Target: Type II toxin-antitoxin system RelE/ParE family toxin, from Gammaproteobacteria

Target sequence: MSYFFHPAAEAEYLESIAYYESKRPGLGATYLGEFERAMEAICESPHRNPVERRPDVRRMRMKRFPFTVLYREKANIVQVLAVAHNRRRPQYWLGRL

Starting binder sequence: DDEEYEEEIKRRRRKAYRKVIAFLLGYAERLPKTAPRKEVRSLERKLRKLADEMGDGKTSVFDQETMRRNIREIMELLRKQ

Predicted complex (target, then binder):
Amino acid sequence: MSYFFHPAAEAEYLESIAYYESKRPGLGATYLGEFERAMEAICESPHRNPVERRPDVRRMRMKRFPFTVLYREKANIVQVLAVAHNRRRPQYWLGRL
Amino acid sequence: DDEEYEEEIKRRRRKAYRKVIAFLLGYAERLPKTAPRKEVRSLERKLRKLADEMGDGKTSVFDQETMRRNIREIMELLRKQ
């Protein structure tokens, strides 16, 4: 199963890579690796993770970084709705639905 | 206003891409002389081309998969150094 980003989620993802790389060389690559692992798990079993908002928005926490991937599955493709820092307001991404 | 929101998101995404590209270019310039120079030149060429395309505003948007692949390849090359 494949995935794609809502444009705002893509922006969040890229901003996070840039942020961590600015803190230490290679930290952005570590962030990217953890994101890819989360997406691999999501795409393997998209319905395993807890529902964040009914009927179909689910969440998965990233390892090592304080971020959560918000996503939904439609027609055998996963849409990433947000790559959200855990301290962001809950469901700030509702305008993306 | 949905059109204003979409344009803001496009600007935000473009800005973020430029930051990542600029950062990677700066890092590539600081690589030691013992680094594989052919691969470093290839990396710099790819990064400059992406920067030009993002800076013009006239370039068609790359698909997300291609951009992810390019960033991943670049990051892996840098990690080996």

The structures and binding outcomes described here are all computed, not measured, and should not be read as experimental findings.

## Variant 1: Y27F, Q64E

Two binder positions change in the starting design, the first parent. Y27, on helix 1, packs on the target's P25. Q64, on helix 3, hydrogen-bonds to E10 and the backbone of F5 and packs on both residues. Binding is predicted to deteriorate versus the parent, which stays in place. F27 still packs on P25, but E64 now sits near E10, a residue of like charge. That repulsion probably contributes, although R68 gains a salt bridge with E10 and the two mutations are not separated.

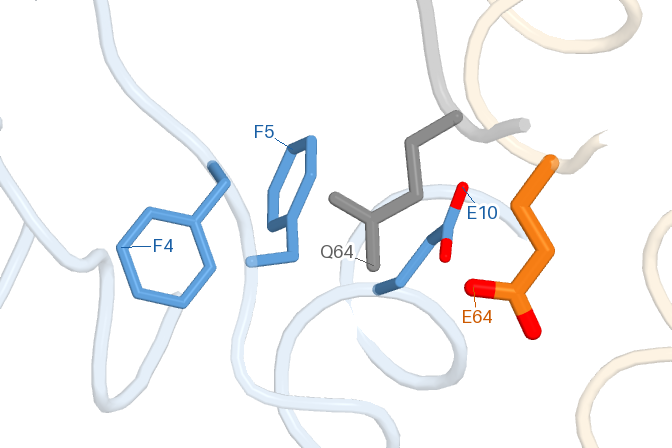
Close-up of Q64E with target residues F4, F5 and E10; the old side chain is gray, the new one orange and the target's residues blue. Dashes in these pictures mark polar contacts in a single prediction; some don't hold up in repeat predictions, and the text doesn't count them.

## Variant 2: R12Y, F23Y, I71Y

Three tyrosines enter the same parent. On helix 1, R12 packs on the target's A11 and forms a salt bridge with E15, while F23 packs on E21 and S22. On helix 3, I71 makes only marginal contact with L14 and L32. With these mutations, the predicted association with the target seems to deteriorate greatly, and the parent is kept. The model no longer places the binder reliably, so no new contacts can be read. Loss of the positive charge facing E15 may be part of the cause.

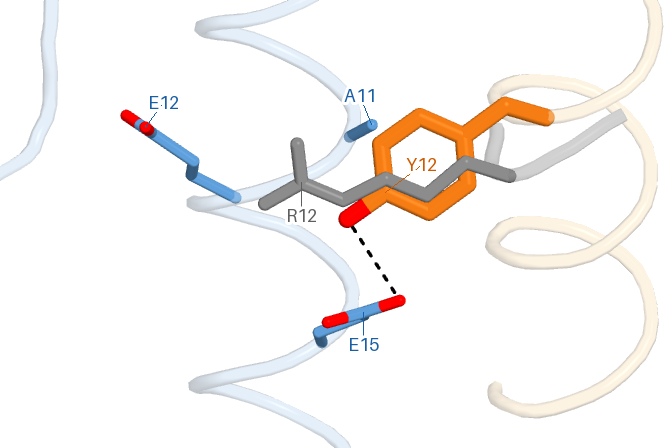
Close-up of R12Y with target residues A11, E12 and E15.

## Variant 3: I9V

I9, on helix 1 of the binder, packs on the target's P7 and A8. The mutation trims this side chain slightly and keeps it nonpolar. Predicted outcome: essentially no change in affinity, so the parent remains. V9 packs on the same two residues. Elsewhere V20 also reaches L14, and Y27 packs on and hydrogen-bonds to E21. The likely reason for the even result is that valine preserves the greasy contact.

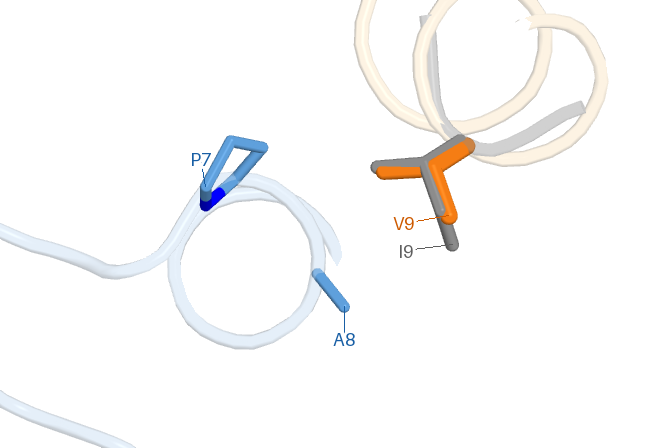
Close-up of I9V with target residues P7 and A8.

## Variant 4: R13Y, A16F, V20W

Three helix 1 positions all receive aromatic residues. In the parent, R13 packs on the target's E10 and A11 and forms a salt bridge with E10; A16 packs on L14 and E15; V20 packs on I17 and A18. Against the target, the combination is predicted to make a much worse binder, and the parent stands. No dependable placement of the binder emerges. Bulk added at small positions such as A16 may be hard to accommodate, but the loss of R13's charge could matter as much.

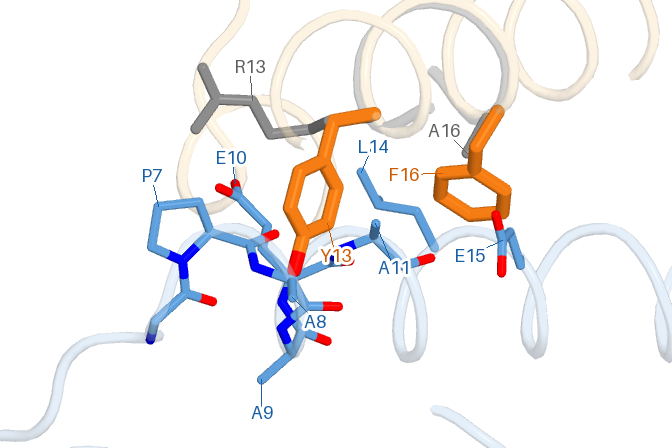
Close-up of R13Y and A16F, with the variant laid onto the earlier design's pose, showing target residues including P7, E10, A11, L14 and E15.

## Variant 5: Q64H

This variant changes Q64 alone. In the parent it packs on the target's F5 and E10 and hydrogen-bonds to E10 and the backbone of F5. Q64H seems to leave the predicted affinity about intact, and the parent is not replaced. H64 keeps only its packing on E10. R68 gives up its packing on Y3 but gains a salt bridge with E10, while R72 packs on E36 and V20 on L14. These new contacts may offset the lost hydrogen bonds.

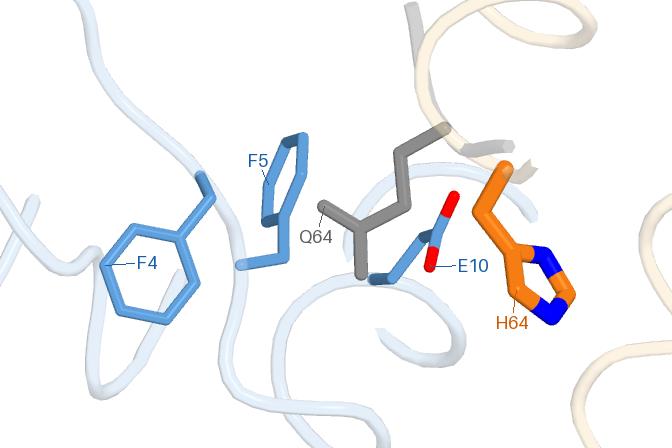
Close-up of Q64H with target residues F4, F5 and E10.

## Variant 6: R12K, Q64W

R12 packs on the target's A11 and pairs with E15; lysine keeps its positive charge. Q64, which contacts F5 and E10 through packing and hydrogen bonds, becomes a large aromatic residue. Binding is predicted to deteriorate sharply versus the parent, which is retained. The binder's position is no longer well defined in the model. Since R12K conserves charge, the bulky, mostly nonpolar W64 is the likelier problem, though neither mutation is tested alone.

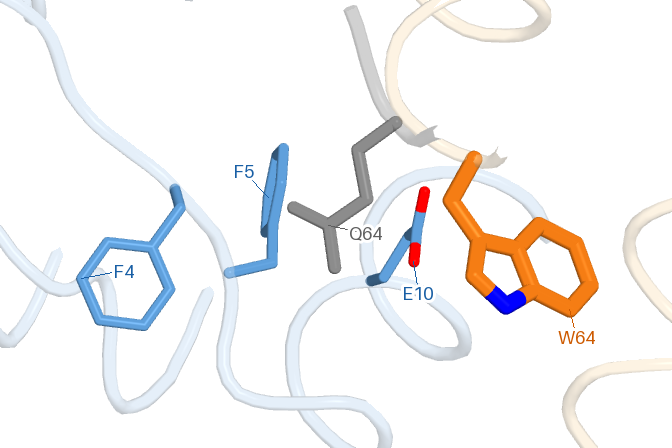
Close-up of Q64W with target residues F4, F5 and E10.

## Variant 7: A16E, Y17N, R68Y

On helix 1, A16 packs on the target's L14 and E15, and Y17 packs on L14. On helix 3, R68 packs on Y3 and F5 and hydrogen-bonds to Y3. With all three replaced, the predicted association seems to deteriorate greatly, and the parent is unchanged. The model finds no trustworthy arrangement of the two chains. A16E brings a negative charge to a site beside E15, a plausible source of repulsion, but the other two changes may contribute.

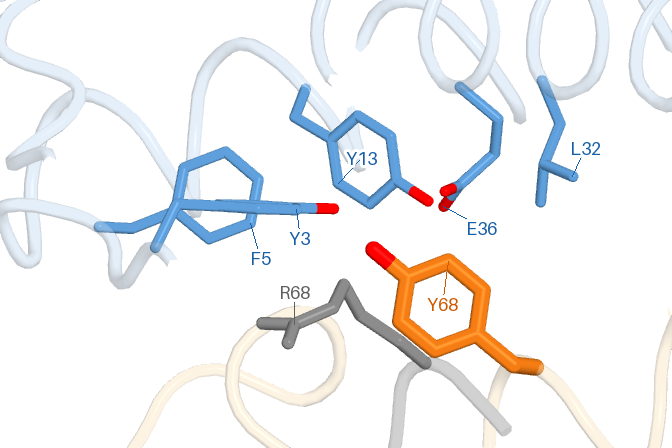
Close-up of R68Y, with the variant laid onto the earlier design's pose, showing target residues Y3, F5, Y13, L32 and E36.

## Variant 8: R13S

R13, on helix 1 of the binder, packs on the target's E10 and A11 and forms a salt bridge with E10. This single mutation substitutes a short, neutral side chain. Predicted outcome: a large loss of affinity, with the parent carried on. The binder can no longer be positioned with any certainty. Because nothing else changes, the loss belongs to this position; serine offers neither the charge nor the length of arginine.

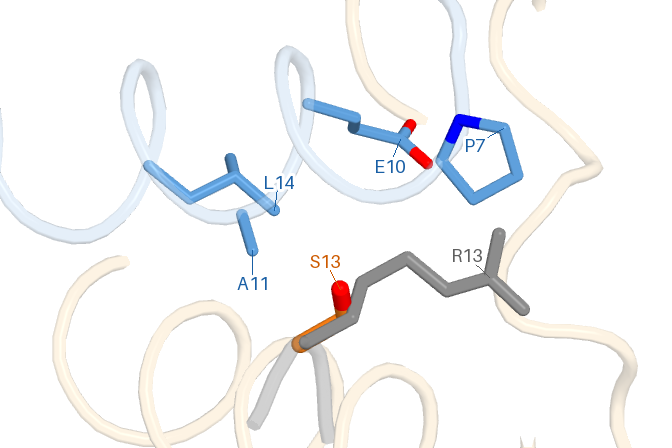
Close-up of R13S with target residues P7, E10, A11 and L14.

## Variant 9: R12E, R13M

Two neighboring arginines change. R12 packs on the target's A11 and pairs with E15; R13 packs on E10 and A11 and pairs with E10. Against the target, the double mutation is predicted to make a much worse binder, so the parent holds its place. Again the modelled placement is unreliable. Both positive charges are gone, and E12 would bring a negative one toward an acidic surface, which probably disfavors association.

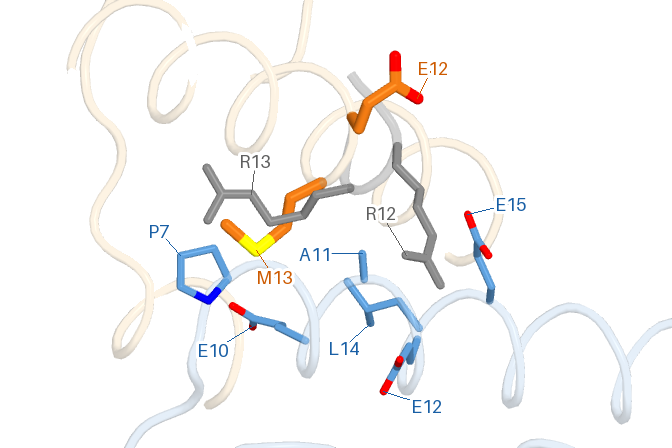
Close-up of R13M and R12E with target residues including E10, A11, E12, L14 and E15.

## Variant 10: M75F

M75, on helix 3 of the binder, packs on the target's G28 and A29. The mutation exchanges a flexible nonpolar side chain for an aromatic one. M75F seems to enhance the predicted affinity, and this variant becomes the parent. F75 packs on I17, A29 and L32, trading the glycine contact for two larger nonpolar neighbors. Broader contact between nonpolar surfaces is the likely reason.

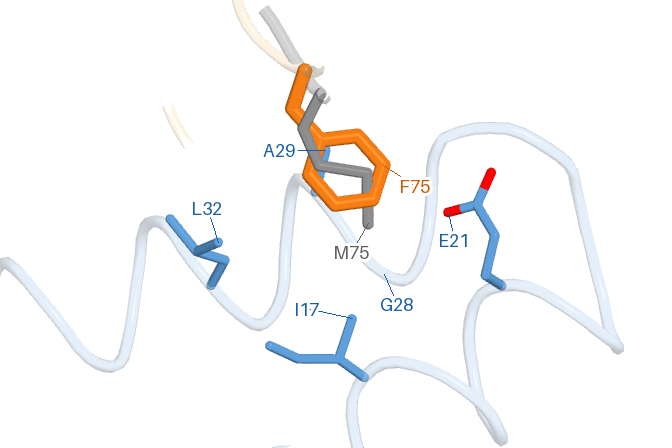
Close-up of M75F with target residues I17, E21, G28, A29 and L32.

## Variant 11: A16T, F75Y

In the current parent, A16 packs on the target's L14 and E15, and F75 packs on I17, A29 and L32. Each mutation adds a hydroxyl group, and threonine is also bulkier than alanine. Binding is predicted to deteriorate sharply versus the parent, which stays. The model gives no dependable pose. A polar group placed among I17, A29 and L32 may be unfavorable, but A16T could be equally responsible.

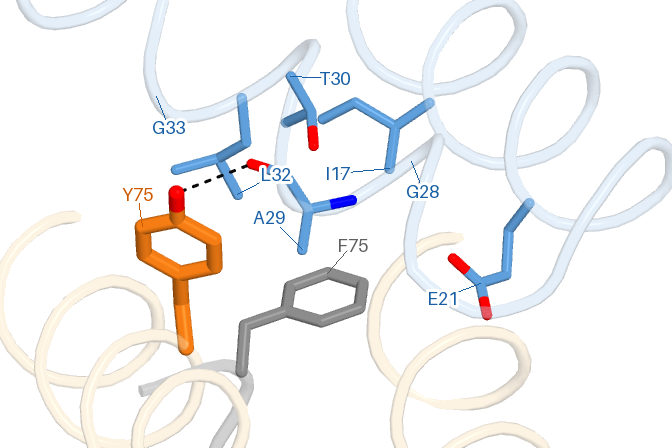
Close-up of F75Y with target residues including I17, G28, A29, L32 and G33.

## Variant 12: F75L

This variant revisits F75 alone, which packs on the target's I17, A29 and L32. Leucine is nonpolar too, but smaller and not aromatic. With F75L, the predicted association seems to deteriorate, and the parent keeps phenylalanine. L75 makes only slight contact with A29, L32 and G33. I71 now packs on L32, and Y27 hydrogen-bonds to the backbone of G26, yet these gains do not make up the difference. The smaller side chain probably leaves the nonpolar patch less well covered.

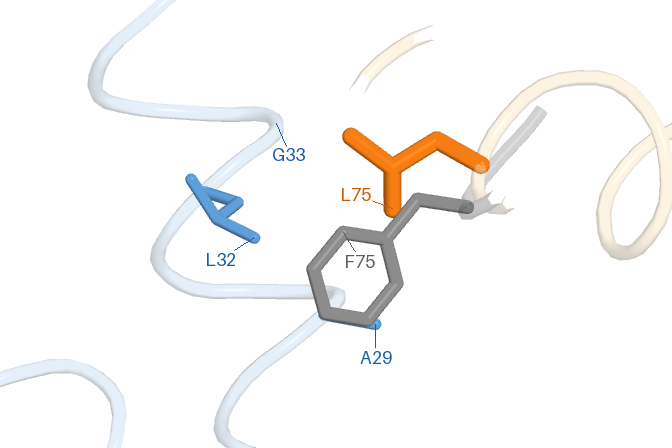
Close-up of F75L, with the old binder laid onto the new pose, showing target residues A29, L32 and G33.

## Variant 13: Y27R

Y27, on helix 1, now packs on the target's E21 and hydrogen-bonds to it. The mutation replaces a neutral aromatic residue with a positively charged one. Predicted outcome: about the same affinity, so the parent still carries Y27. R27 forms a salt bridge with E21 and packs on P25, while K19 loses its packing on A18. The new charge pair probably compensates for the tyrosine's contacts.

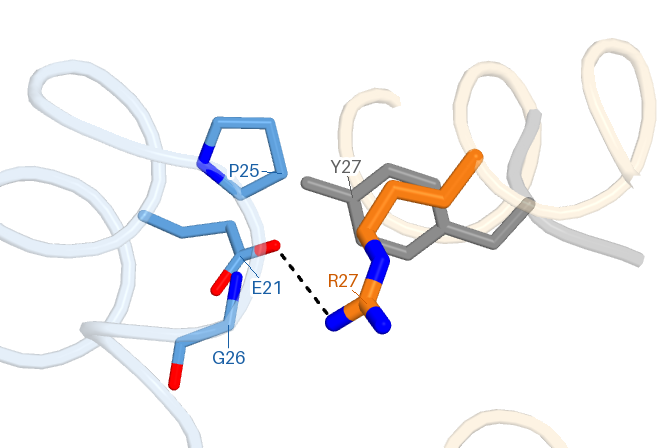
Close-up of Y27R with target residues E21, P25 and G26.

## Variant 14: Y27R, Q64R, R72K

Y27R returns with two helix 3 mutations. Y27 contacts the target's E21; Q64 packs on F5 and E10 and hydrogen-bonds to E10 and the backbone of F5; R72 forms a salt bridge with E36. Against the target, the trio is predicted to make a better binder, and it becomes the parent. R27 pairs with E21 and packs on P25, R64 pairs with E10, and K72 keeps the E36 salt bridge while packing on L32 and E36. R68 leaves Y3 for a salt bridge with E10. Extra positive charge facing acidic residues likely helps. Y27R alone is about neutral, so the gain seems to need the other mutations, whose shares are unresolved.

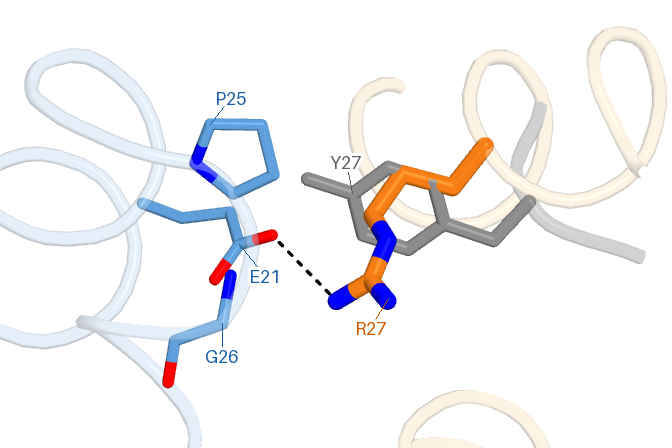
Close-up of Y27R in the triple variant with target residues E21, P25 and G26.

## Variant 15: V20I, F23V

On helix 1, V20 packs on the target's L14, I17 and A18, and F23 packs on A18, E21 and S22. One side chain grows slightly and the other shrinks; both stay nonpolar. The pair seems to leave the predicted affinity roughly intact, and the parent is kept. I20 touches the same three residues, whereas V23 retains only E21. Preserved nonpolar character probably explains the tolerance, though opposing effects could cancel.

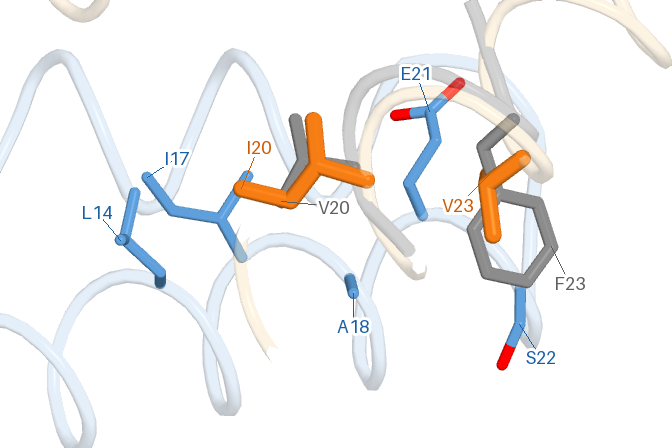
Close-up of V20I and F23V with target residues L14, I17, A18, E21 and S22.

## Variant 16: K72H

K72, on helix 3, packs on the target's L32 and E36 and forms a salt bridge with E36. Histidine is shorter and usually uncharged near neutral pH. Binding is predicted to deteriorate sharply versus the parent, which remains. H72 still packs on L32 but loses E36 altogether. The missing charge pair is the likely reason.

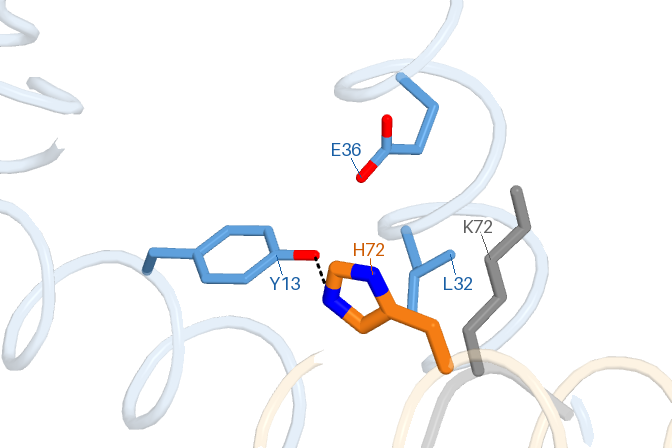
Close-up of K72H with target residues Y13, L32 and E36.

## Variant 17: A16D, F23Y, K72A

A16 packs on the target's L14; F23 packs on A18, E21 and S22; K72 packs on L32 and E36 and pairs with E36. With these three mutations, the predicted association seems to deteriorate greatly, and the parent is not displaced. The model cannot settle the binder on the target. K72A removes the charge facing E36, a probable contributor, but the effects of A16D and F23Y cannot be separated from it.

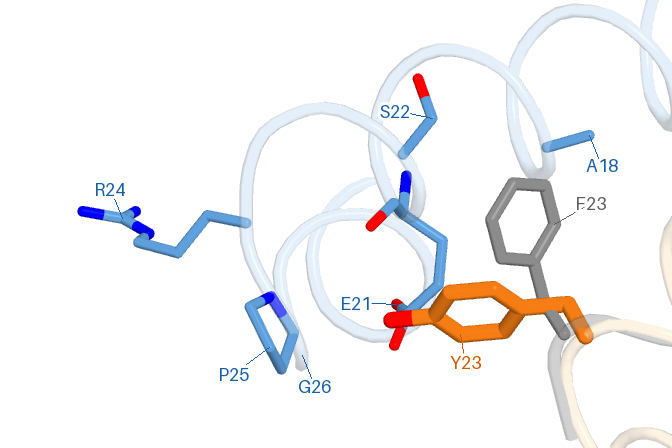
Close-up of F23Y, with the variant laid onto the earlier design's pose, showing target residues including A18, E21, S22 and P25.

## Variant 18: E3P, L50M

Neither position has a steady contact with the target: E3 lies on helix 1 and L50 on helix 2. Predicted outcome: a gain of affinity, and the variant becomes the parent. P3 and M50 make no steady target contact either, so the interface does not explain the improvement, nor which mutation brings it.

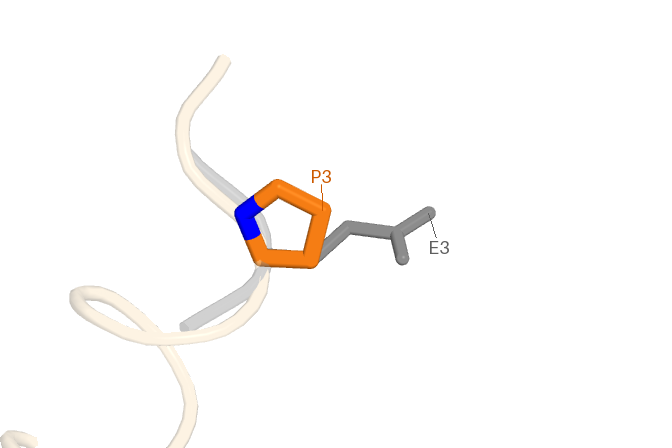
Close-up of E3P; no target residue is close enough to be drawn.

## Variant 19: D2E, I21F, R79E

D2 precedes helix 1, I21 lies within it and R79 is on helix 3. None steadily touches the target. Against the target, the combination is predicted to make a much worse binder, and the parent is retained. The new residues also lack steady contacts, but the whole pose shifts. Y17 loses its hydrogen bond to E10, and R12 its packing on A11. D1 and E4 gain salt bridges with R89 and R96, while E4 also nears the like-charged E12. The contacts do not show which mutation drives the shift.

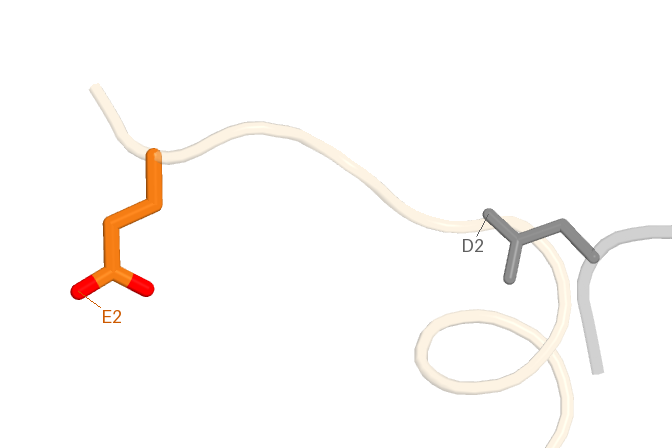
Close-up of D2E, with the old binder laid onto the new pose; no target residue is close enough to be drawn.

## Final design

The best design overall is the E3P, L50M variant, which also carries M75F, Y27R, Q64R and R72K. Its binding is predicted to be far stronger than that of the starting design.

Final binder sequence: DDPEYEEEIKRRRRKAYRKVIAFLLGRAERLPKTAPRKEVRSLERKLRKMADEMGDGKTSVFDRETMRRNIKEIFELLRKQ

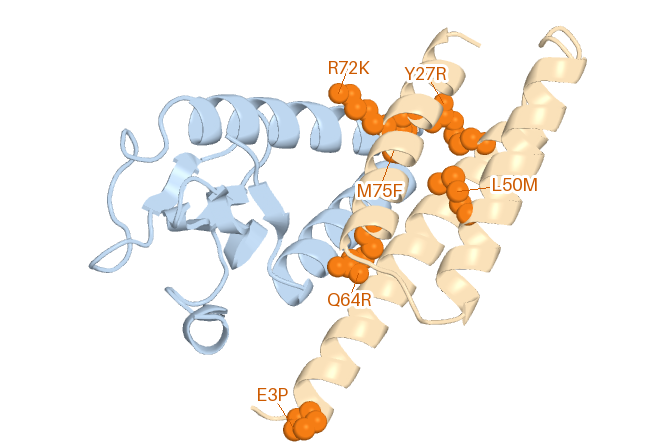
The whole final complex, with the target pale blue, the binder pale orange and the side chains that differ from the start shown as orange spheres.

## What this target wants from a binder

The predictions favor a binder that meets the target's acidic residues with positive charge and its nonpolar patches with well-fitted nonpolar side chains. On helix 1, R13 pairs with E10, and its loss alone is severe. R12 pairs with E15 and is best kept, though it is never changed alone. R27 serves opposite E21, but tyrosine does about as well there. On helix 3, R64 and R68 face E10, and K72 pairs with E36. Position 72 appears to need a charged side chain, since histidine fails alone. At 64, histidine is tolerated, while glutamate and tryptophan appear only in losing combinations.

For nonpolar contact, position 75 favors phenylalanine over methionine or leucine, covering I17, A29 and L32. Position 9 accepts isoleucine or valine against P7 and A8, and positions 20 and 23 tolerate modest nonpolar changes made together. A16 sits against L14 and E15; every larger or acidic replacement there accompanies a large predicted loss, but always alongside other mutations, so keeping alanine is prudent rather than proven.

The things to avoid are negative charge facing E10 or E15, loss of the positive charges at 13 and 72, and a shrunken side chain at 75. Residues away from the interface also deserve care, because changes there accompany both a gain and a large loss that direct contacts do not explain.